The surface covered by the binder, on a tail terminator protein, was mostly the face of a set of strands, lined with hydrophobic and small polar side chains and bordered by loops. The binder was a 75-residue helical minibinder. All structures and effects on binding described here were computed, not measured, and may be mistaken.

Target sequence: MADYRTVGAHQINKWLWSKLKTYEYKPGVKAFADYKDSGNPTGYAVTPIIPNFQTAQITTITKNQSPYIVYNYVQNPYDSEWWMCREQCAYMIYDGNEERLRGIQNYMADLLKRMDWTARDLNYSGTVASNFDFKYVRLVATSGPDDLGEEVEDVNPAAMVVINYEYTVDMNTAEGNGMRV

Starting binder sequence: HISRREIRRMARAIRELFREGYISRRDRRRLSRALRRLANGDFESDEEYEEALTELRGNLAFFQRLRRFMRRARR

Predicted starting complex, target first:
């Protein structure tokens, strides 16, 4: 049912990465400094917000204990109207550095907890497709960081951020031809 | 190779995740198909088997941690 172009989580992820790639968890120190898209010419080429079912591509990143985020969403299209979508998205943040992990989690939560203000940021960001109109973003829960290293030596510590949100997607309206700016 | 008992535990876990709303019907099908492939043992090499097992365990661990957290938060 859900097309990549119609999935709210994918739009939120593009926006999140636009914020995370420059985030500094300490003065002058980028949290995602190991990534090419954060300004490291020899860094990892992949964007580190990855679907749960596609984690095989991050084996090197896991071995280096660099930060990355795994997500999954559950979509309830057609909840009230065929064009009104509700989703819940869970983000699992992995990082071998506890200070950096806590910084990333707190920054994401701060970005995502502001309801209609977060929705406004998304809608006018320039990174979210103009035919999406987010109504709100609600921070549902945060958890961790959990230190799994002592129990499972090859697993980075992890923290979780869970949100739910509603949006519309204008797929068929001729009146809505213009880009939202 | 994983035991029949572990296969049954994973199958139960997948059903509970779906019933509680943590995975979609599509996710349930993906996880169930992966589990059945492991149960049948129809792999060209032990490496392919271990990769598939590792992937399934990782996918499930994500959802099991999510469920654990959400249950605790509801108390």
């Amino acid at each position: 049912m859900a097309d990549y172009r119609t999935v709210g989580a994918h739009q939120i992820n593009k926006w999140l990465w636009s914020k995370l790639k420059t985030y500094e968890y300490k003065p002058g120190v980028k949290a995602f400094a190991d990534y090419k898209d954060s300004g490291n010419p020899t860094g990892y080429a992949v964007t580190p917000i990855i679907p749960n079912f596609q984690t095989a591509q991050i084996t090197t990143i896991t071995k280096n204990q660099s930060p990355y985020i795994v997500y999954n969403y559950v979509q309830n299209p057609y909840d009230s109207e065929w064009w009104m979508c509700r989703e819940q998205c869970a983000y699992m943040i992995y990082d071998g550095n506890e200070e950096r992990l806590r910084g990333i989690q707190n920054y994401m939560a701060d970005l995502l907890k502001r309801m209609d203000w977060t929705a406004r940021d998304l809608n006018y960001s320039g990174t979210v497709a103009s035919n999406f109109d987010f109504k709100y973003v609600r921070l549902v829960a945060t958890s961790g960081p959990d230190d799994l290293g002592e129990e499972v030596e090859d697993v980075n510590p992890a923290a979780m951020v869970v949100i739910n949100y509603e949006y519309t997607v204008d797929m068929n309206t001729a009146e809505g031809n213009g880009m939202r700016v | 190779h994983i035991s029949r008992r572990e296969i049954r535990r994973m199958a139960r876990a997948i059903r509970e995740l779906f019933r509680e709303g943590y995975i979609s019907r599509r996710d349930r099908r993906r996880l169930s198909r992966a589990l059945r492939r492991l149960a049948n043992g129809d792999f060209e090499s032990d490496e392919e088997y271990e990769e598939a097992l590792t992937e399934l365990r990782g996918n499930l661990a994500f959802f099991q941690r999510l469920r654990r957290f959400m249950r605790r938060a509801r108390r």

At the start, the binder's third helix lay across the strands, presenting F62, F63, R65, L66 and F69. Its N59 reached the target loop containing N52 and F53, and D27, R30 and L31 of its second helix also met target F53. Each step mutated the best design so far, called the baseline.

Bearing the F62D mutation, the binder was predicted to bind far less strongly. In the third helix, F62 had rested against target N52, V70, Y71, N72, A90 and M92, whereas the aspartate variant could not be placed with confidence. A short, charged side chain probably both vacated this largely hydrophobic patch and resisted burial there.

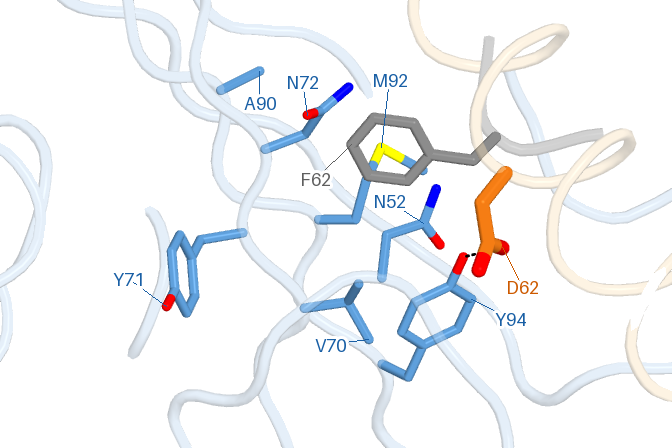
F62D beside target N52, V70, N72 and M92, with the old side chain in gray, the new one in orange and target residues in blue. In every panel, a dashed line is a polar contact in that particular model; some don't hold up in repeat predictions, and the text doesn't count them.

Variant L31Y, modelled against the target, showed a loss in affinity. L31, in the second helix, had leaned on target F53, and with tyrosine no reliable binding arrangement emerged. Aromatic rings often pair well, but this one may have been too bulky for the space that leucine filled.

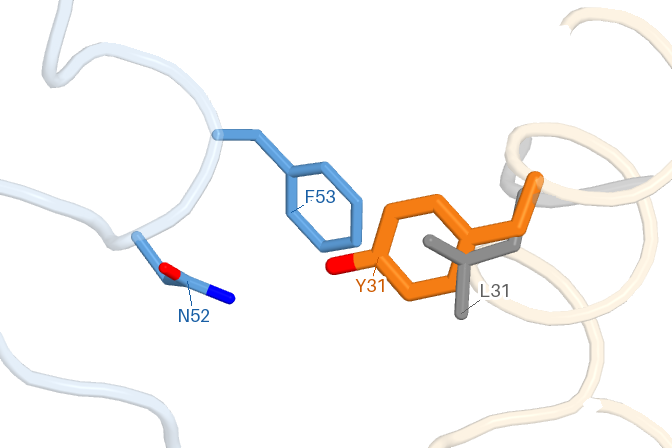
L31Y, laid onto the earlier design's pose, with target N52 and F53.

Versus the baseline, F69K was predicted to bind better. Late in the third helix, the phenylalanine had touched only target S143. Lysine kept that contact, lay along target M92, L148 and M160, and hydrogen-bonded to S143 and the backbone of G144 and A158. Its flexible chain apparently reached surface that the rigid ring could not. F69K entered the baseline.

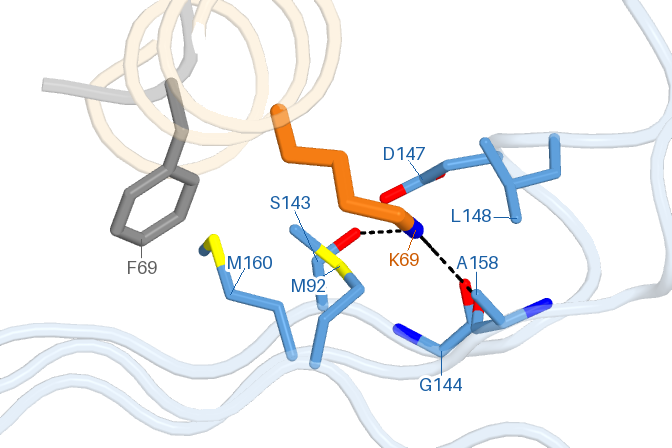
F69K among target M92, S143, G144, L148, A158 and M160.

With the F62K mutation, the binder was expected to bind far less strongly. The ring's packing on target N52, V70, Y71, N72 and M92 gave way to a complex too uncertain to interpret. Since aspartate had also fared badly, the likely trouble was losing the ring and introducing a charge of either sign.

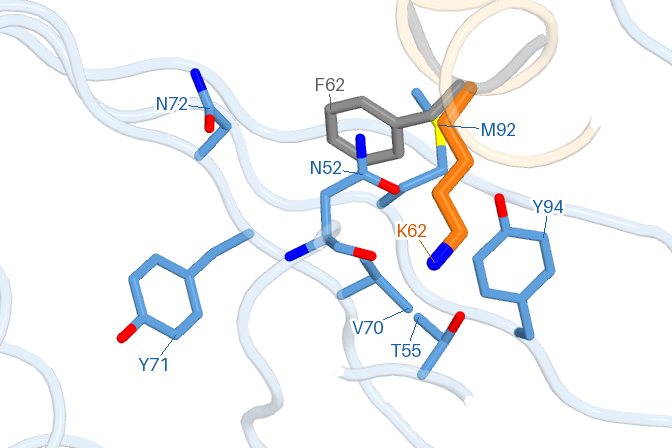
F62K, superimposed on the earlier design's pose, with target N52, V70, N72 and M92.

Variant D27E showed a loss in computed affinity. Both acids, at this position in the second helix, packed against target F53 and hydrogen-bonded to target N72. Glutamate is longer by one methylene, but the unchanged contacts left the loss unexplained.

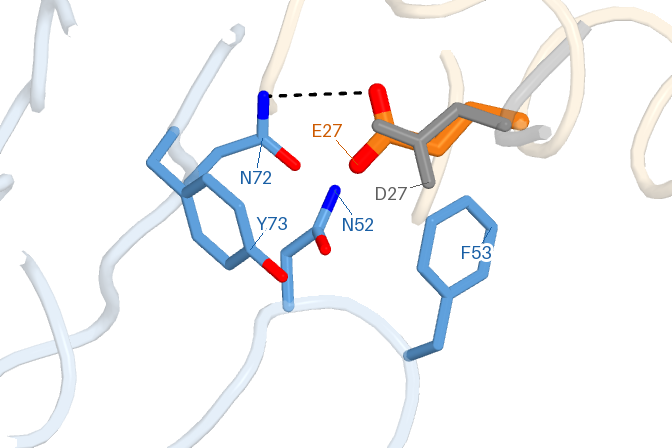
D27E near target N52, F53, N72 and Y73.

The next step combined I23L, D27L, L66A and R72A, and relative to the baseline it was predicted to bind far worse. The variant had no dependable placement on the target. Binder I23 had only grazed target V74, and binder R72 had only grazed target D147 and E150. More was at stake at the other positions, since leucine could not repeat D27's hydrogen bond to target N72, and alanine offered little to replace L66 against target A90, M92 and M160. Either could have mattered, but no mutation was isolated.

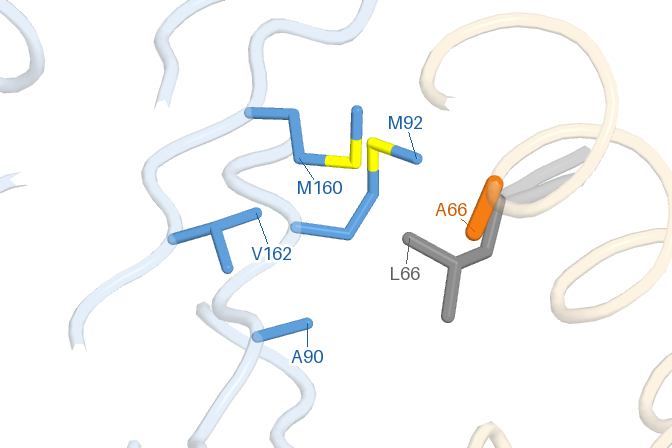
L66A with target A90, M92, M160 and V162.

Carrying K69L, the binder was predicted to bind more strongly. Leucine gave up the lysine's hydrogen bonds and its contacts with target M92 and L148, and settled against target A141, T142, S143 and M160. Nearby, binder F62 picked up target A90 and M160, while binder M70 shifted from target A141 and M160 to V140. A compact, uncharged side chain seemingly let the helix sit better on the strands, outweighing the lost bonds. K69L was carried forward.

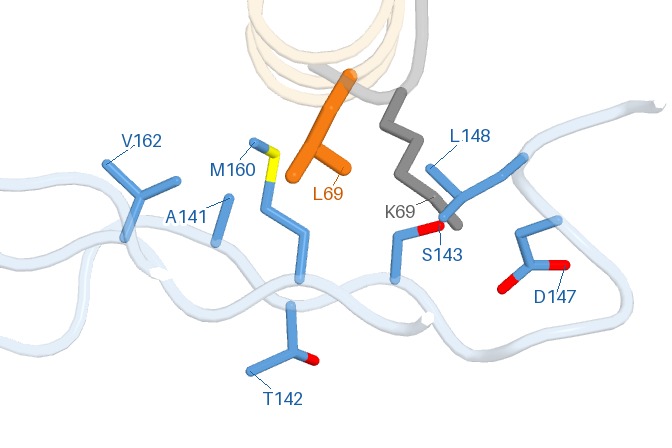
K69L beside target A141, T142, S143, L148 and M160.

Variant F62N, modelled on the target, showed a large loss in affinity. F62 by then spanned target N52, V70, Y71, N72, A90, M92 and M160, and asparagine yielded no trustworthy complex. Because asparagine is neutral, charge alone could not account for the losses at this position. The broad hydrophobic ring was probably what the patch required.

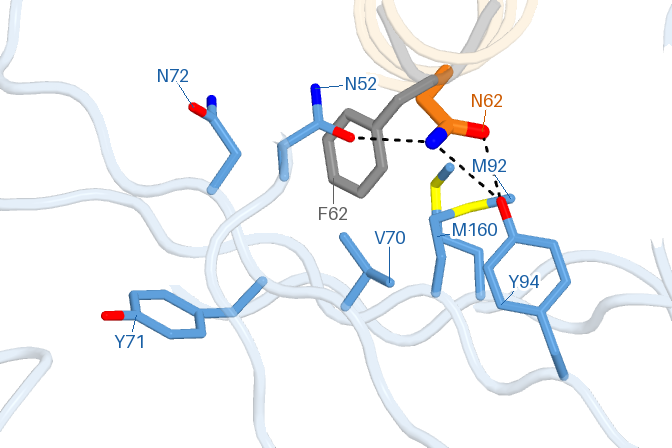
F62N with target N52, V70, N72, M92 and M160.

Against the baseline, F63Y was expected to bind far worse. F63, in the third helix, had packed on target F53 and N72. Tyrosine stayed against N72 and formed a hydrogen bond with it, but lost F53, and binder M70 lost target V162. Accommodating the hydroxyl may have pulled the ring away from F53, a cost the new bond did not appear to repay.

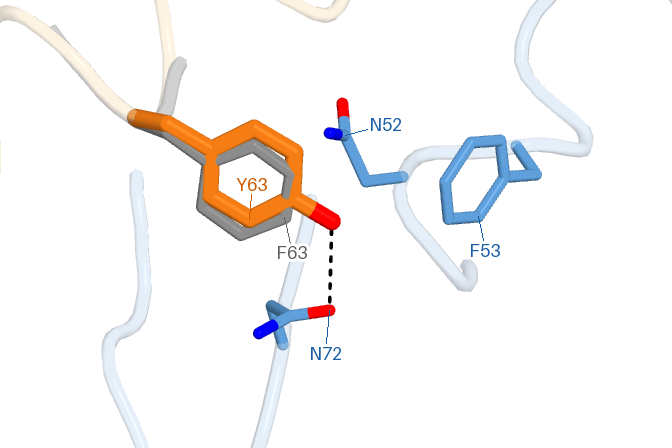
F63Y next to target N52, F53 and N72.

With L69I in place, the binder's predicted strength was about unchanged. Isoleucine retained target S143 and M160 and exchanged A141 and T142 for L148. The site seemed to accept either branched shape, and leucine stayed in the baseline.

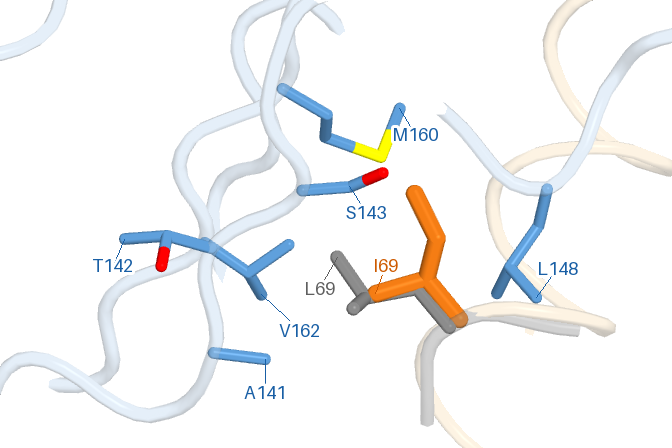
L69I among target A141, T142, S143, L148 and M160.

A variant combining I23V, D27G, L66K and R72H showed a large loss in computed affinity. Binder positions 23 and 72 lost their marginal contacts, and glycine at 27 dropped the hydrogen bond to target N72 and merely brushed F53. Lysine at 66 kept target A90 and M160 but traded V162 for packing and a hydrogen bond with Q88. Binder F63 gained target N52, while binder N59 and R65 lost their hydrogen bonds to target N52 and Y94, respectively. A charge on the hydrophobic strand face and a glycine in a helix were both plausible liabilities, though their effects could not be separated.

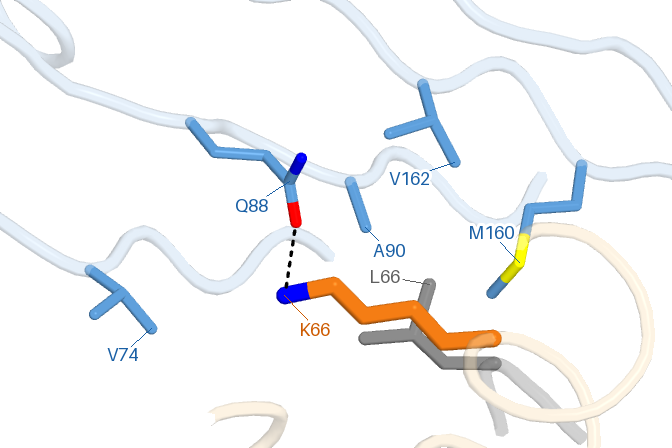
L66K with target Q88, A90, M160 and V162.

Compared with the baseline, L31R was predicted to bind far worse. Arginine still touched target F53, as leucine had, but binder D27, R30 and F63 all lost hold of that ring. Taken with the tyrosine result, this suggested that a larger, more polar residue at 31 disturbed the whole cluster around F53.

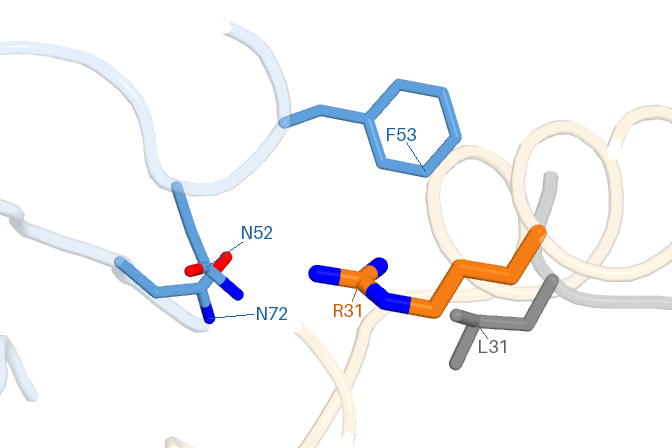
L31R near target N52, F53 and N72.

Bearing N59Q, the binder was expected to bind more strongly. This third-helix residue kept the hydrogen bond from its own backbone to target N52, along with its contact with F53, and now packed against N52 as well. The added reach probably helped, as might glutamine's greater preference for helices. N59Q joined the baseline.

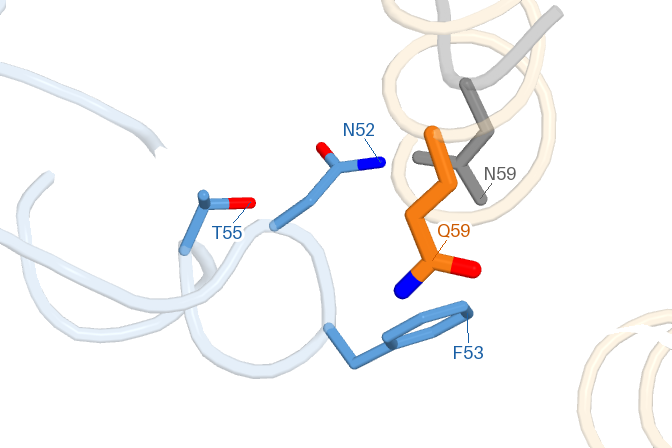
N59Q beside target N52, F53 and T55.

Variant R25K, L66M, L69F and R72Y, modelled against the target, showed a large loss in affinity. Binder positions 25 and 72 made no lasting contact before or after. Methionine at 66 kept target A90 and M160 but lost V162, and phenylalanine at 69 kept target S143 and M160 but lost A141 and T142. Binder F62 also lost target M160, and binder M70 lost V162. The thinner packing fitted the earlier sign that a ring suited position 69 poorly, although the loss belonged to the whole set.

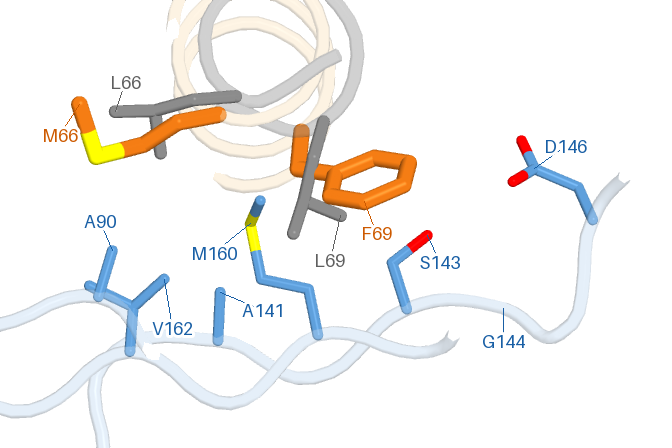
L69F and L66M with target A90, A141, S143, M160 and V162.

The following step brought together D27Q, T54A, G58F and L69T, and versus the baseline it was predicted to bind better. Glutamine at 27 kept target F53 and the hydrogen bond to N72, and added one to the backbone of target Y73. Its amide can donate hydrogen bonds, which the carboxylates tried there ordinarily cannot. Binder position 54 stayed clear of the target. At 58, where glycine had scarcely reached target N52, phenylalanine covered target T55, I58, V70 and Y94, extending the hydrophobic footprint of the third helix.

Threonine at 69 preserved the leucine's packing partners and hydrogen-bonded to target S143. Binder Q59 gained a hydrogen bond to the backbone of target N52, and binder R65 exchanged its bond with target Y94 for bonds to the backbone of G144 and A158. No one mutation could be credited, and all four passed into the baseline.

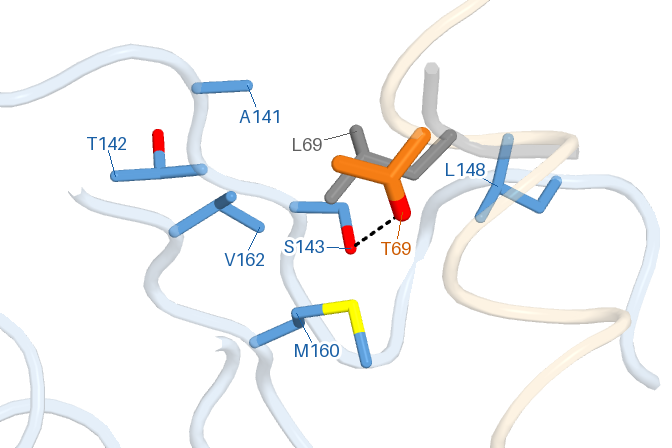
L69T among target A141, T142, S143 and M160.

With E55I, the binder was predicted to bind with roughly unchanged strength. This third-helix glutamate had made only glancing contact with target F53 and T55, whereas isoleucine packed on target T55 and T59. Binder F58 moved from target T55 to T62, binder Q59 lost target F53, and binder R65 lost its bond to target G144. Gains and losses may have cancelled, and the mutation was not kept.

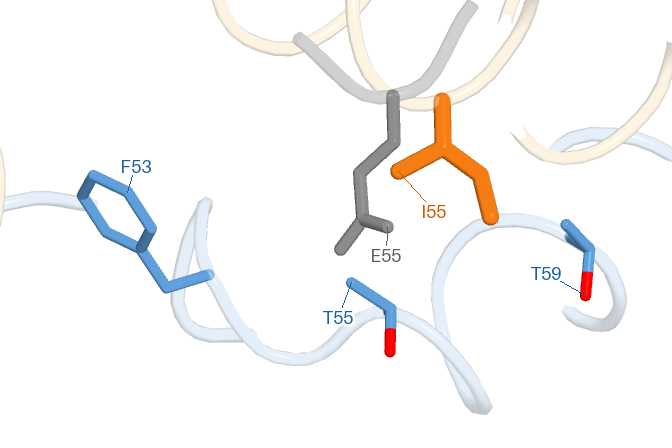
E55I near target F53, T55 and T59.

Variant G41N showed essentially no change in computed affinity. The position lay in a binder loop, and neither residue engaged the target consistently, so the baseline kept its glycine.

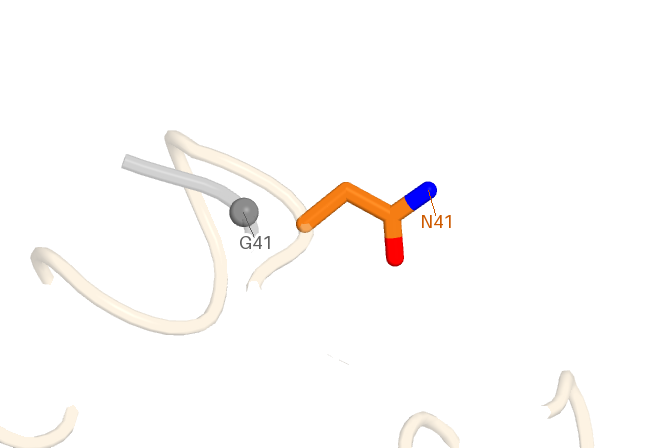
G41N, with no target residue close enough to be drawn.

The best design overall carried D27Q, T54A, G58F, N59Q and F69T, the last reached by way of lysine and leucine. It was predicted to bind far better than the starting binder, with a confidently modelled interface.

Final binder sequence: HISRREIRRMARAIRELFREGYISRRQRRRLSRALRRLANGDFESDEEYEEALAELRFQLAFFQRLRRTMRRARR

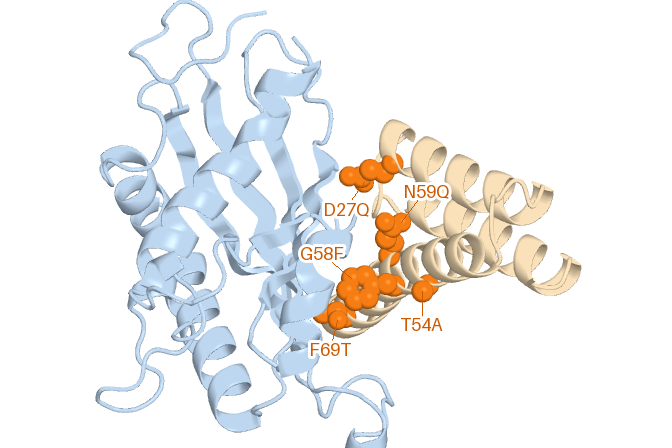
The final complex, with the target in pale blue, the binder in pale orange and side chains that differ from the start as orange spheres.

The predictions favored a binder that laid a hydrophobic helix face across the target's strands. The clearest requirement was phenylalanine at binder position 62, over target V70, A90, M92 and M160, where every charged or polar replacement fared far worse. It was flanked by binder F58 on target I58, V70 and Y94, and by binder L66 and M70 toward target V162. Positions 58 and 66 changed only alongside others and 70 never changed, so their support was less direct. At binder position 69, the models preferred a compact, branched side chain to phenylalanine or lysine: leucine, isoleucine or, within a combined step, threonine.

Around target F53, the predictions favored leucine at binder position 31 and phenylalanine at 63. Beside them, glutamine at 59 and, on less direct evidence, at 27 combined packing with hydrogen bonds to target N52, N72 and Y73. At the opposite edge, binder R65 bonded to the target backbone, and binder R68 and R72 formed salt bridges with target E150 and D147, respectively, though none of these arginines was tested alone. The changes to avoid, by these predictions, were polar or charged residues at 62, tyrosine or arginine at 31, glutamate at 27, and tyrosine at 63, where a new hydrogen bond came at the expense of packing on target F53.